Researcher: The target is an NlpC/P60 family protein from Phascolarctobacterium, and the binder is a 93-residue minibinder.

Target: MEKQDLKKFVGLPYKFLGVDYNGVDCIGLCQLFYHEHGINLEWRDGRPIAKDWYVHEPYRLARFMHKYFTRVKNVDDMQYGDIVLYEINGEGHTGVYVGEHKVLTILQQFQRSMIVRLRQNNLFFKSGYRKKVTA

Starting design: MKKYKKPSKISKKEFEKIEKKIEKYAQKAIENDYENAEAVYEALIYLIKMAINPEKYKSTKKQLKNQFELMLELGGDDFEELIKELLKKVDKM

Computed backbone of the complex, before any changes:
């Protein structure tokens, strides 16, 4: 995956199930990023997504990641474009690793996408995921 | 329950003063090439709106404190003093 200017991905408004420059959620930001790099991430499996999916369908994200991505166990092995799963206050979130321990992410609390640094105090790295090369 | 009827005490002039201060810090952050400068500007404006109009946004003092504290952690050095000042204002509400 070739590096791009990240400016276009910063400051995007929050929108549940949003996947474009008019609004994204944490998963939609990843989808938009990959789309801009020529990769279509199909997040849907045909089932509706409820606003509380993270409570009632906690393994839905993990099944998607296992199907399309290879796990990156060590943060030191992360590469540009790898998906990061991290925790803030016990809640799991996604973002895109953009190098130098930086993550492009969006939190509903901030209402805007940002590039943040991984920190032990408040942002705990859980896992990385590298997109599988498909035929 | 009468909590939803409590009006904001902040005047339009005071709100505009806070907005101008946030803009001043954002301009300085842009000059320092902080990549999140505009995003933090918009996020702080949103948080202030939530603080002034808790009935409209269904915000609580505890929620707002937690959000400003998270912004203090992630919002960058250029905004640190401003966020601390705003957090003190939320504590007085």
């Amino acid at each position: 995956m070739e590096k791009q200017d990240l400016k276009k991905f910063v400051g995007l408004p929050y929108k549940f199930l949003g996947v474009d420059y008019n609004g994204v959620d944490c998963i939609g930001l990843c989808q938009l990023f990959y789309h801009e790099h020529g990769i279509n991430l199909e997040w849907r499996d045909g089932r509706p997504i409820a606003k509380d999916w993270y409570v009632h369908e906690p393994y839905r994200l993990a099944r998607f990641m296992h199907k399309y991505f290879t796990r990156v166990k060590n943060v030191d092995d992360m590469q540009y474009g790898d998906i990061v799963l991290y925790e803030i206050n016990g809640e799991g979130h996604t973002g895109v690793y953009v190098g130098e321990h930086k993550v492009l992410t969006i939190l509903q609390q901030f209402q805007r996408s940002m590039i943040v640094r991984l920190r032990q105090n408040n942002l705990f790295f859980k896992s990385g995921y590298r997109k599988k090369v498909t035929a | 329950m009468k909590k939803y009827k409590k009006p904001s005490k902040i005047s339009k002039k005071e709100f505009e003063k806070i907005e101008k201060k946030i803009e001043k810090y954002a301009q300085k952050a842009i000059e320092n090439d902080y990549e999140n400068a505009e995003a933090v500007y918009e996020a702080l404006i949103y948080l202030i709106k939530m603080a002034i109009n808790p009935e409209k946004y269904k915000s609580t003092k505890k929620q707002l404190k937690n959000q400003f504290e998270l912004m203090l952690e992630l919002g960058g050095d250029d905004f640190e003093e401003l966020i601390k000042e705003l957090l003190k204002k939320v504590d007085k509400m």

How does the binder sit?

Modeller: Every structure and outcome here is computed, so changes in binding are predictions rather than measurements. The binder uses helices 2 and 3 and a loop. Its A43, L70, M71 and L74 gather around target F110, with L74 also reaching V116. Binder E42 forms a salt bridge with target R112, Y46 rests against Q111, Q67 hydrogen-bonds to the Q109 backbone, and E73 to N122. In the binder's loop, E35 pairs with target K102, and N36 hydrogen-bonds to the I115 backbone.

Researcher: What does A43S do in binder helix 2?

Modeller: It is predicted to be advantageous and gives the new working design. Alanine only rests against target F110; serine keeps that contact and adds a hydrogen bond to the F110 backbone, plausibly the source of the gain. Binder A39, V40 and M71 also settle against target M114, although Q67 loses its hydrogen bond.

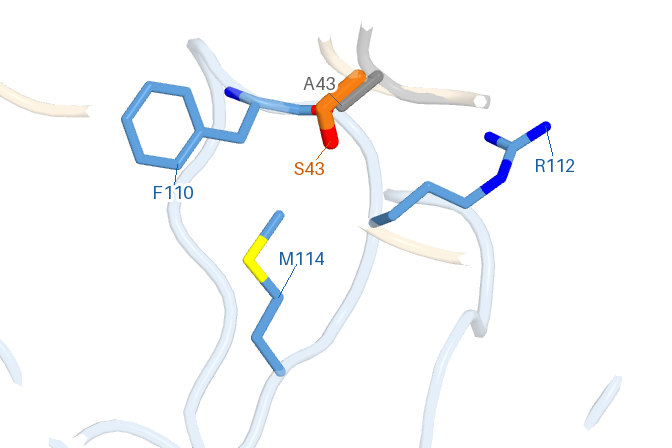
A43S beside target F110, R112 and M114, with the old side chain gray, the new one orange and target residues blue. These views use one predicted model apiece and draw its polar contacts as dashes; the description keeps to bonds found in a majority of the models.

Researcher: And S43G at the same position?

Modeller: That candidate comes out far behind in the prediction. Glycine loses the hydrogen bond and only grazes target F110, while binder V40 and M71 leave M114. Its flexibility may also weaken the helix. Serine stays.

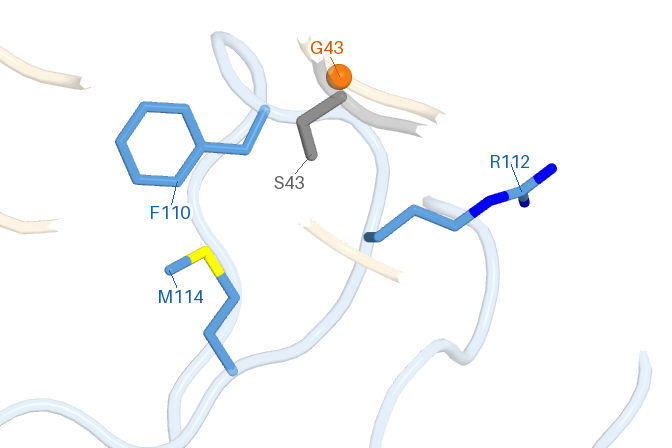
S43G with target F110, R112 and M114.

Researcher: What about E35D in the binder's loop?

Modeller: It is expected to hurt and is set aside. Glutamate reaches target K102 and I115, whereas the shorter aspartate merely brushes V10. It seems to give up those contacts with little in return, even though binder E73 gains a hydrogen bond to target N122.

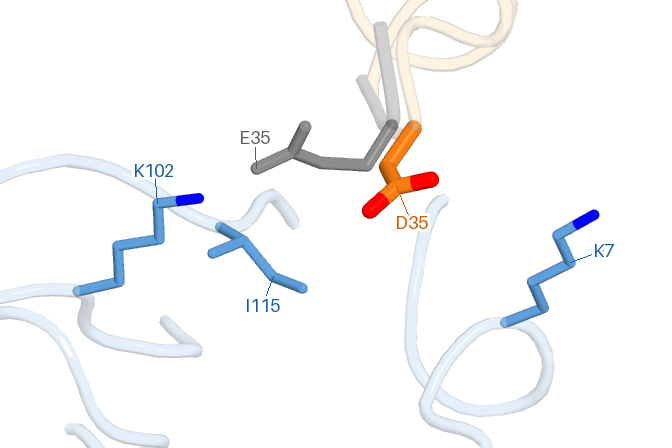
E35D with target K7, K102 and I115.

Researcher: How does M71N fare in helix 3?

Modeller: It is predicted to destabilize the complex severely. Methionine lies against target F110 and M114, but with asparagine no reliable binding arrangement emerges. A short, polar side chain probably cannot cover those hydrophobic neighbours, so M71 remains.

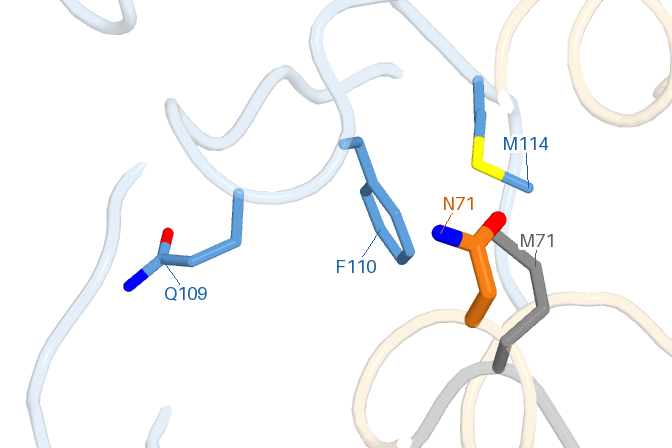
M71N with target Q109, F110 and M114.

Researcher: What happens with L74Q, a turn further along?

Modeller: This candidate is far inferior by the score and is dropped. In the working design, the leucine nestles against target V116 and L123. The glutamine variant cannot be placed with confidence, perhaps because an amide pays a price for leaving water to face hydrocarbon.

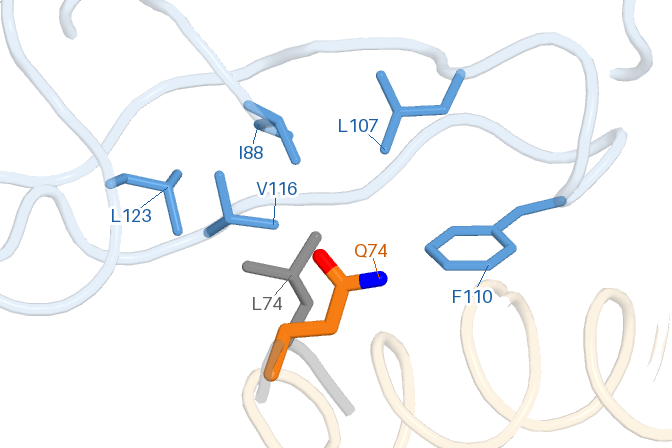
L74Q, laid onto the earlier design's pose, with target F110, V116 and L123.

Researcher: What is the prediction for L47K in helix 2?

Modeller: Highly damaging, with no dependable pose, so leucine stays. L47 only skims target Q109 here, and that contact hardly explains the result. Lysine might bring a charge into a sheltered spot or disturb the binder's own packing.

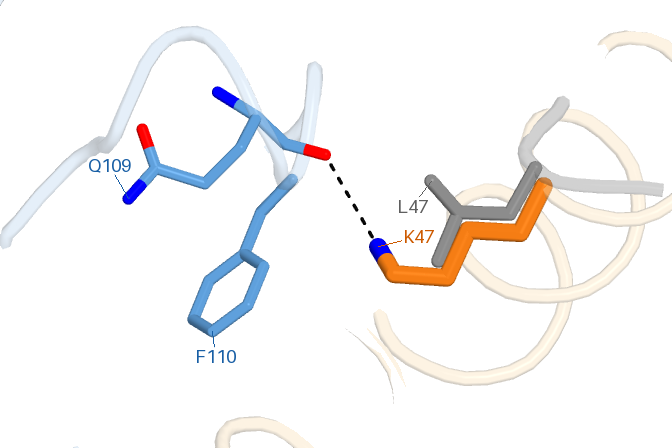
L47K with target Q109 and F110.

Researcher: And L86I, in helix 4?

Modeller: It comes out ahead in the prediction and joins A43S in the working design. Neither leucine nor isoleucine touches the target consistently, so the contacts offer no explanation. An effect through the binder's fold is possible.

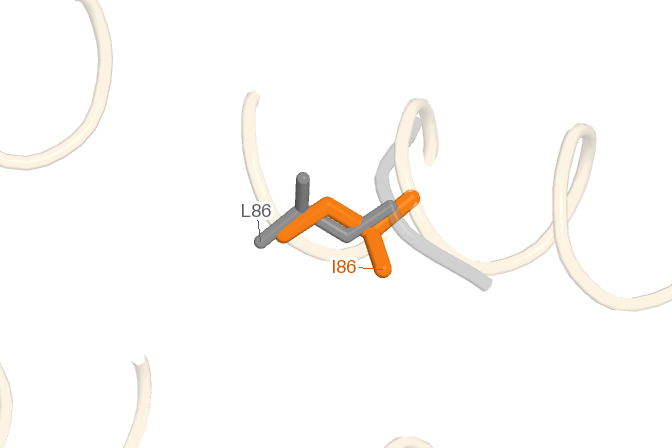
L86I, with no target residue close enough to be drawn.

Researcher: Back in helix 3, how about L70F?

Modeller: It is expected to hurt badly and is not kept. Leucine fits against target I88 and F110, while phenylalanine leaves the pose uncertain. Both are hydrophobic, so the ring's size or shape is the likelier problem.

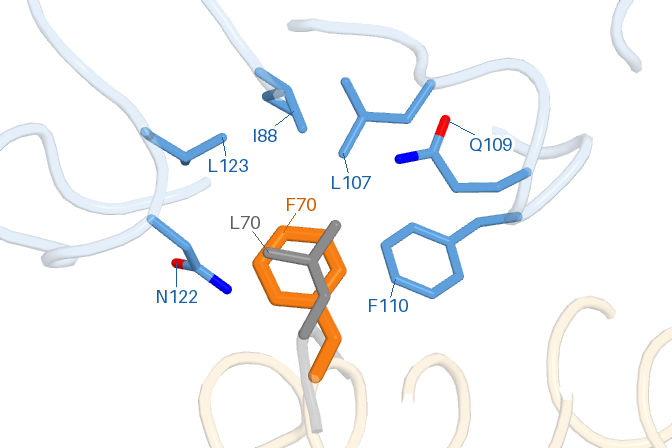
L70F with target I88, L107, F110 and L123.

Researcher: What does L70I do there?

Modeller: It too comes out far behind in the prediction, and leucine is retained. Isoleucine touches the same target residues, I88 and F110, so the contacts don't account for the drop. Branching next to the backbone may alter the fit or suit the helix less well.

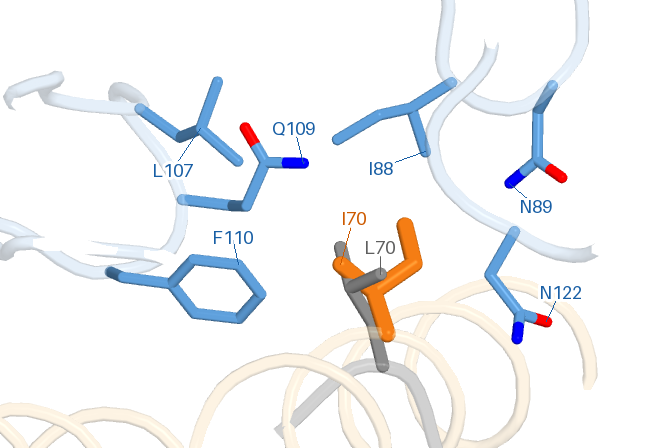
L70I with target I88, L107 and F110.

Researcher: What about A39V in helix 2?

Modeller: The substitution is predicted to be very damaging, so alanine stays. A39 sits against target M114, and with valine the complex has no trustworthy pose. The helix may approach too closely here to accommodate the extra methyl groups.

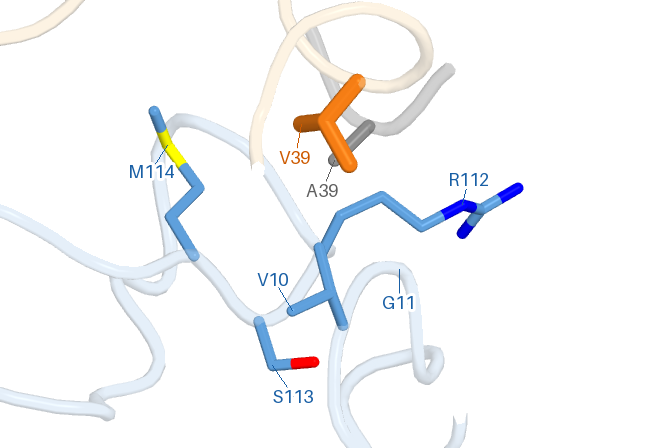
A39V with target V10, S113 and M114.

Researcher: How does Q67N turn out in helix 3?

Modeller: It is predicted to stabilize the complex and enters the working design alongside A43S and L86I. By now the glutamine makes only glancing contact with target Q109 and F110. Asparagine rests properly against Q109, suggesting that the shorter amide fits this space better.

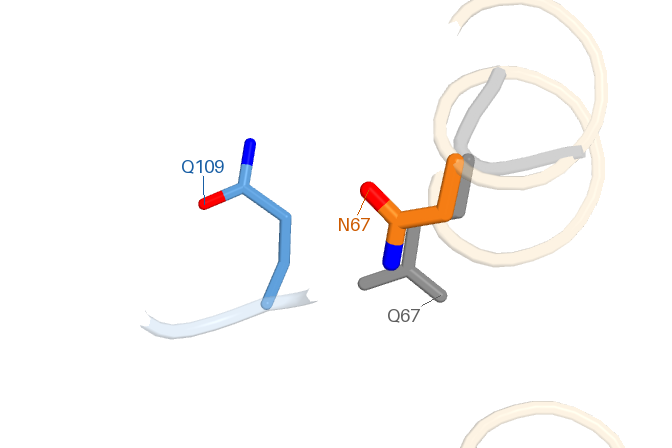
Q67N with target Q109.

Researcher: And Y46N in helix 2?

Modeller: That candidate is much inferior by the score, and tyrosine is kept. The ring lies against target Q111, whereas asparagine holds no lasting target contact. Binder L47, which now touches target F110, loses that contact, while L74 gains it. The broad aromatic surface probably helps seat this helix.

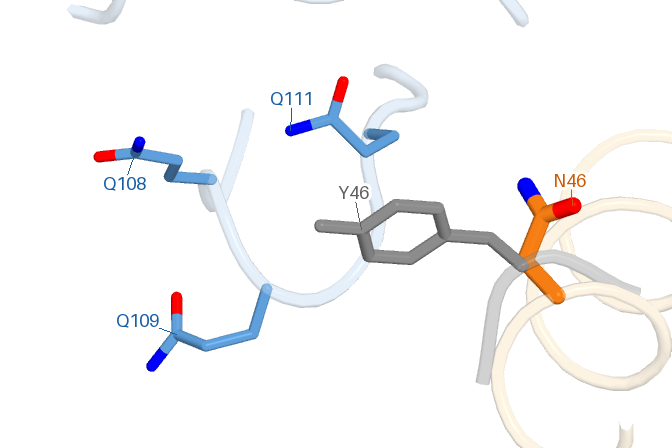
Y46N with target Q108, Q109 and Q111.

Researcher: What does L70I do with N67 in place?

Modeller: It is again expected to hurt, though less severely, and is not adopted. Isoleucine still meets target I88 and F110. Binder N66 gains a hydrogen bond to target N89, and E73 leans on N122, yet these additions do not yield a better prediction. Leucine's particular shape seems to matter.

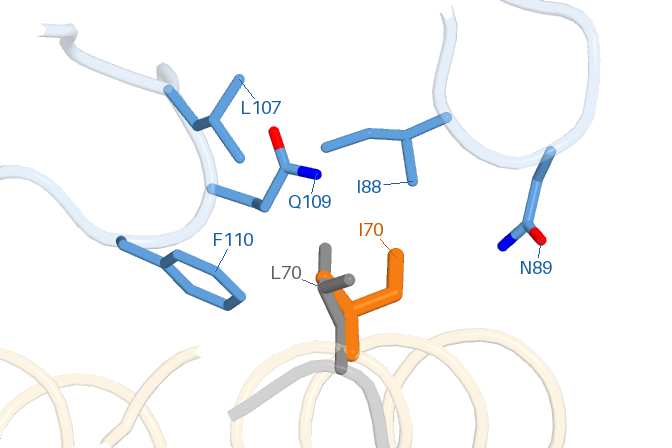
L70I with target I88, N89 and F110.

Researcher: What about L47P in helix 2?

Modeller: It is predicted to destabilize the complex greatly, so L47 remains. Leucine contacts target F110, and the proline variant finds no convincing pose. Proline lacks the backbone NH that a helix relies on and may distort this one. Together with lysine's result, this suggests a need for a helix-friendly hydrophobic residue.

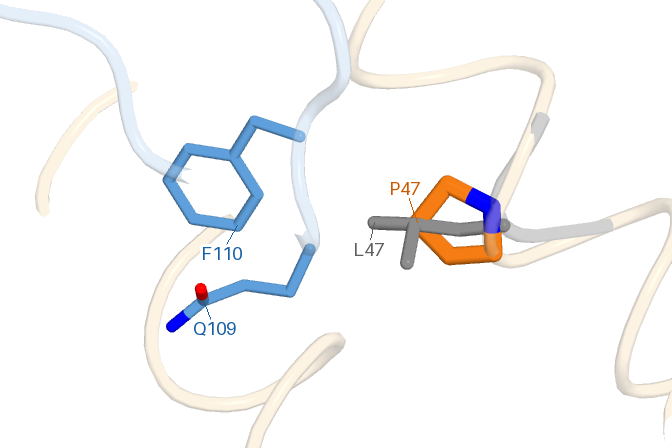
L47P, laid onto the earlier design's pose, with target Q109 and F110.

Researcher: How does E35L fare in the loop?

Modeller: It is predicted to be tolerated, with essentially no change, and the working design keeps glutamate. Leucine gives up the salt bridge to target K102 but lies against K7 and V10. The salt bridge therefore looks replaceable, provided something compensates, which aspartate apparently fails to do.

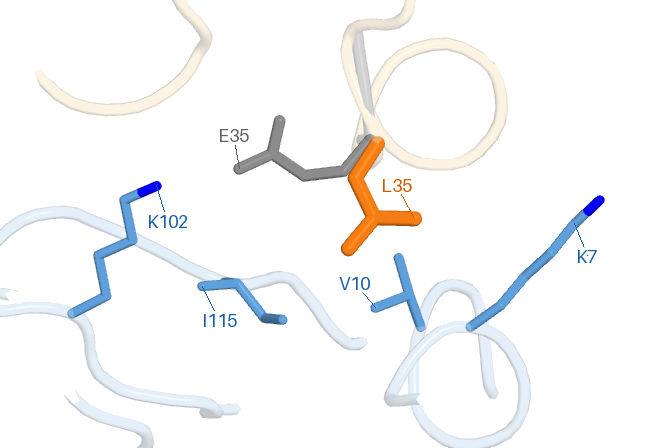
E35L with target K7, V10 and K102.

Researcher: And M71I in helix 3?

Modeller: It comes out far behind in the prediction and is discarded. Methionine spans target F110 and M114; isoleucine reaches only F110. Binder L47 also loses F110, while L74 picks it up. As asparagine fares poorly too, methionine's long, flexible, nonpolar chain is probably what suits this position.

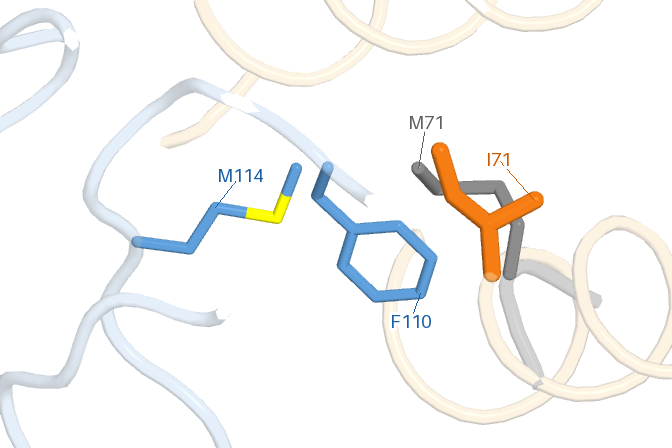
M71I with target F110 and M114.

Researcher: Which design is best overall?

Modeller: The one carrying A43S, Q67N and L86I. It is far superior to the start by the score, and its interface is predicted with confidence.

Final design: MKKYKKPSKISKKEFEKIEKKIEKYAQKAIENDYENAEAVYESLIYLIKMAINPEKYKSTKKQLKNNFELMLELGGDDFEELIKEILKKVDKM

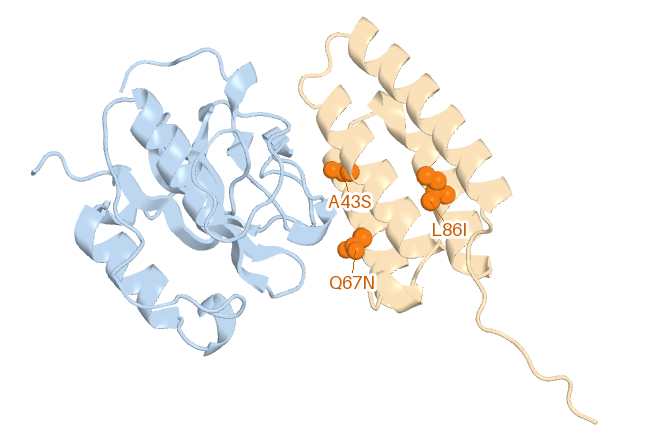
The whole final complex, with the target pale blue, the binder pale orange and side chains that differ from the start as orange spheres.

Researcher: What does this target want from a binder?

Modeller: The predictions favor a closely fitted hydrophobic surface around target F110 and M114. On the binder, that means leucine at 47 against F110, leucine at 70 against I88 and F110, methionine at 71 spanning F110 and M114, and leucine at 74 against V116 and L123. Alanine at 39 lies close to M114.

They also favor serine at binder position 43 for its hydrogen bond to the F110 backbone, asparagine at 67 against Q109, and tyrosine at 46 against Q111. Position 35 accepts glutamate or leucine, and isoleucine is preferred at 86 for reasons the interface doesn't reveal. Binder N36, V40, E42 and E73 contact target I115, M114, R112 and N121 respectively, but their importance is untested.

The predictions argue against polar or charged replacements at binder positions 47, 71 and 74, glycine at 43, proline at 47, and shorter side chains at 35 (aspartate) or 46. Even hydrophobic swaps are disfavored when they change the shape, as with valine at 39, phenylalanine at 70, and isoleucine at 70 or 71.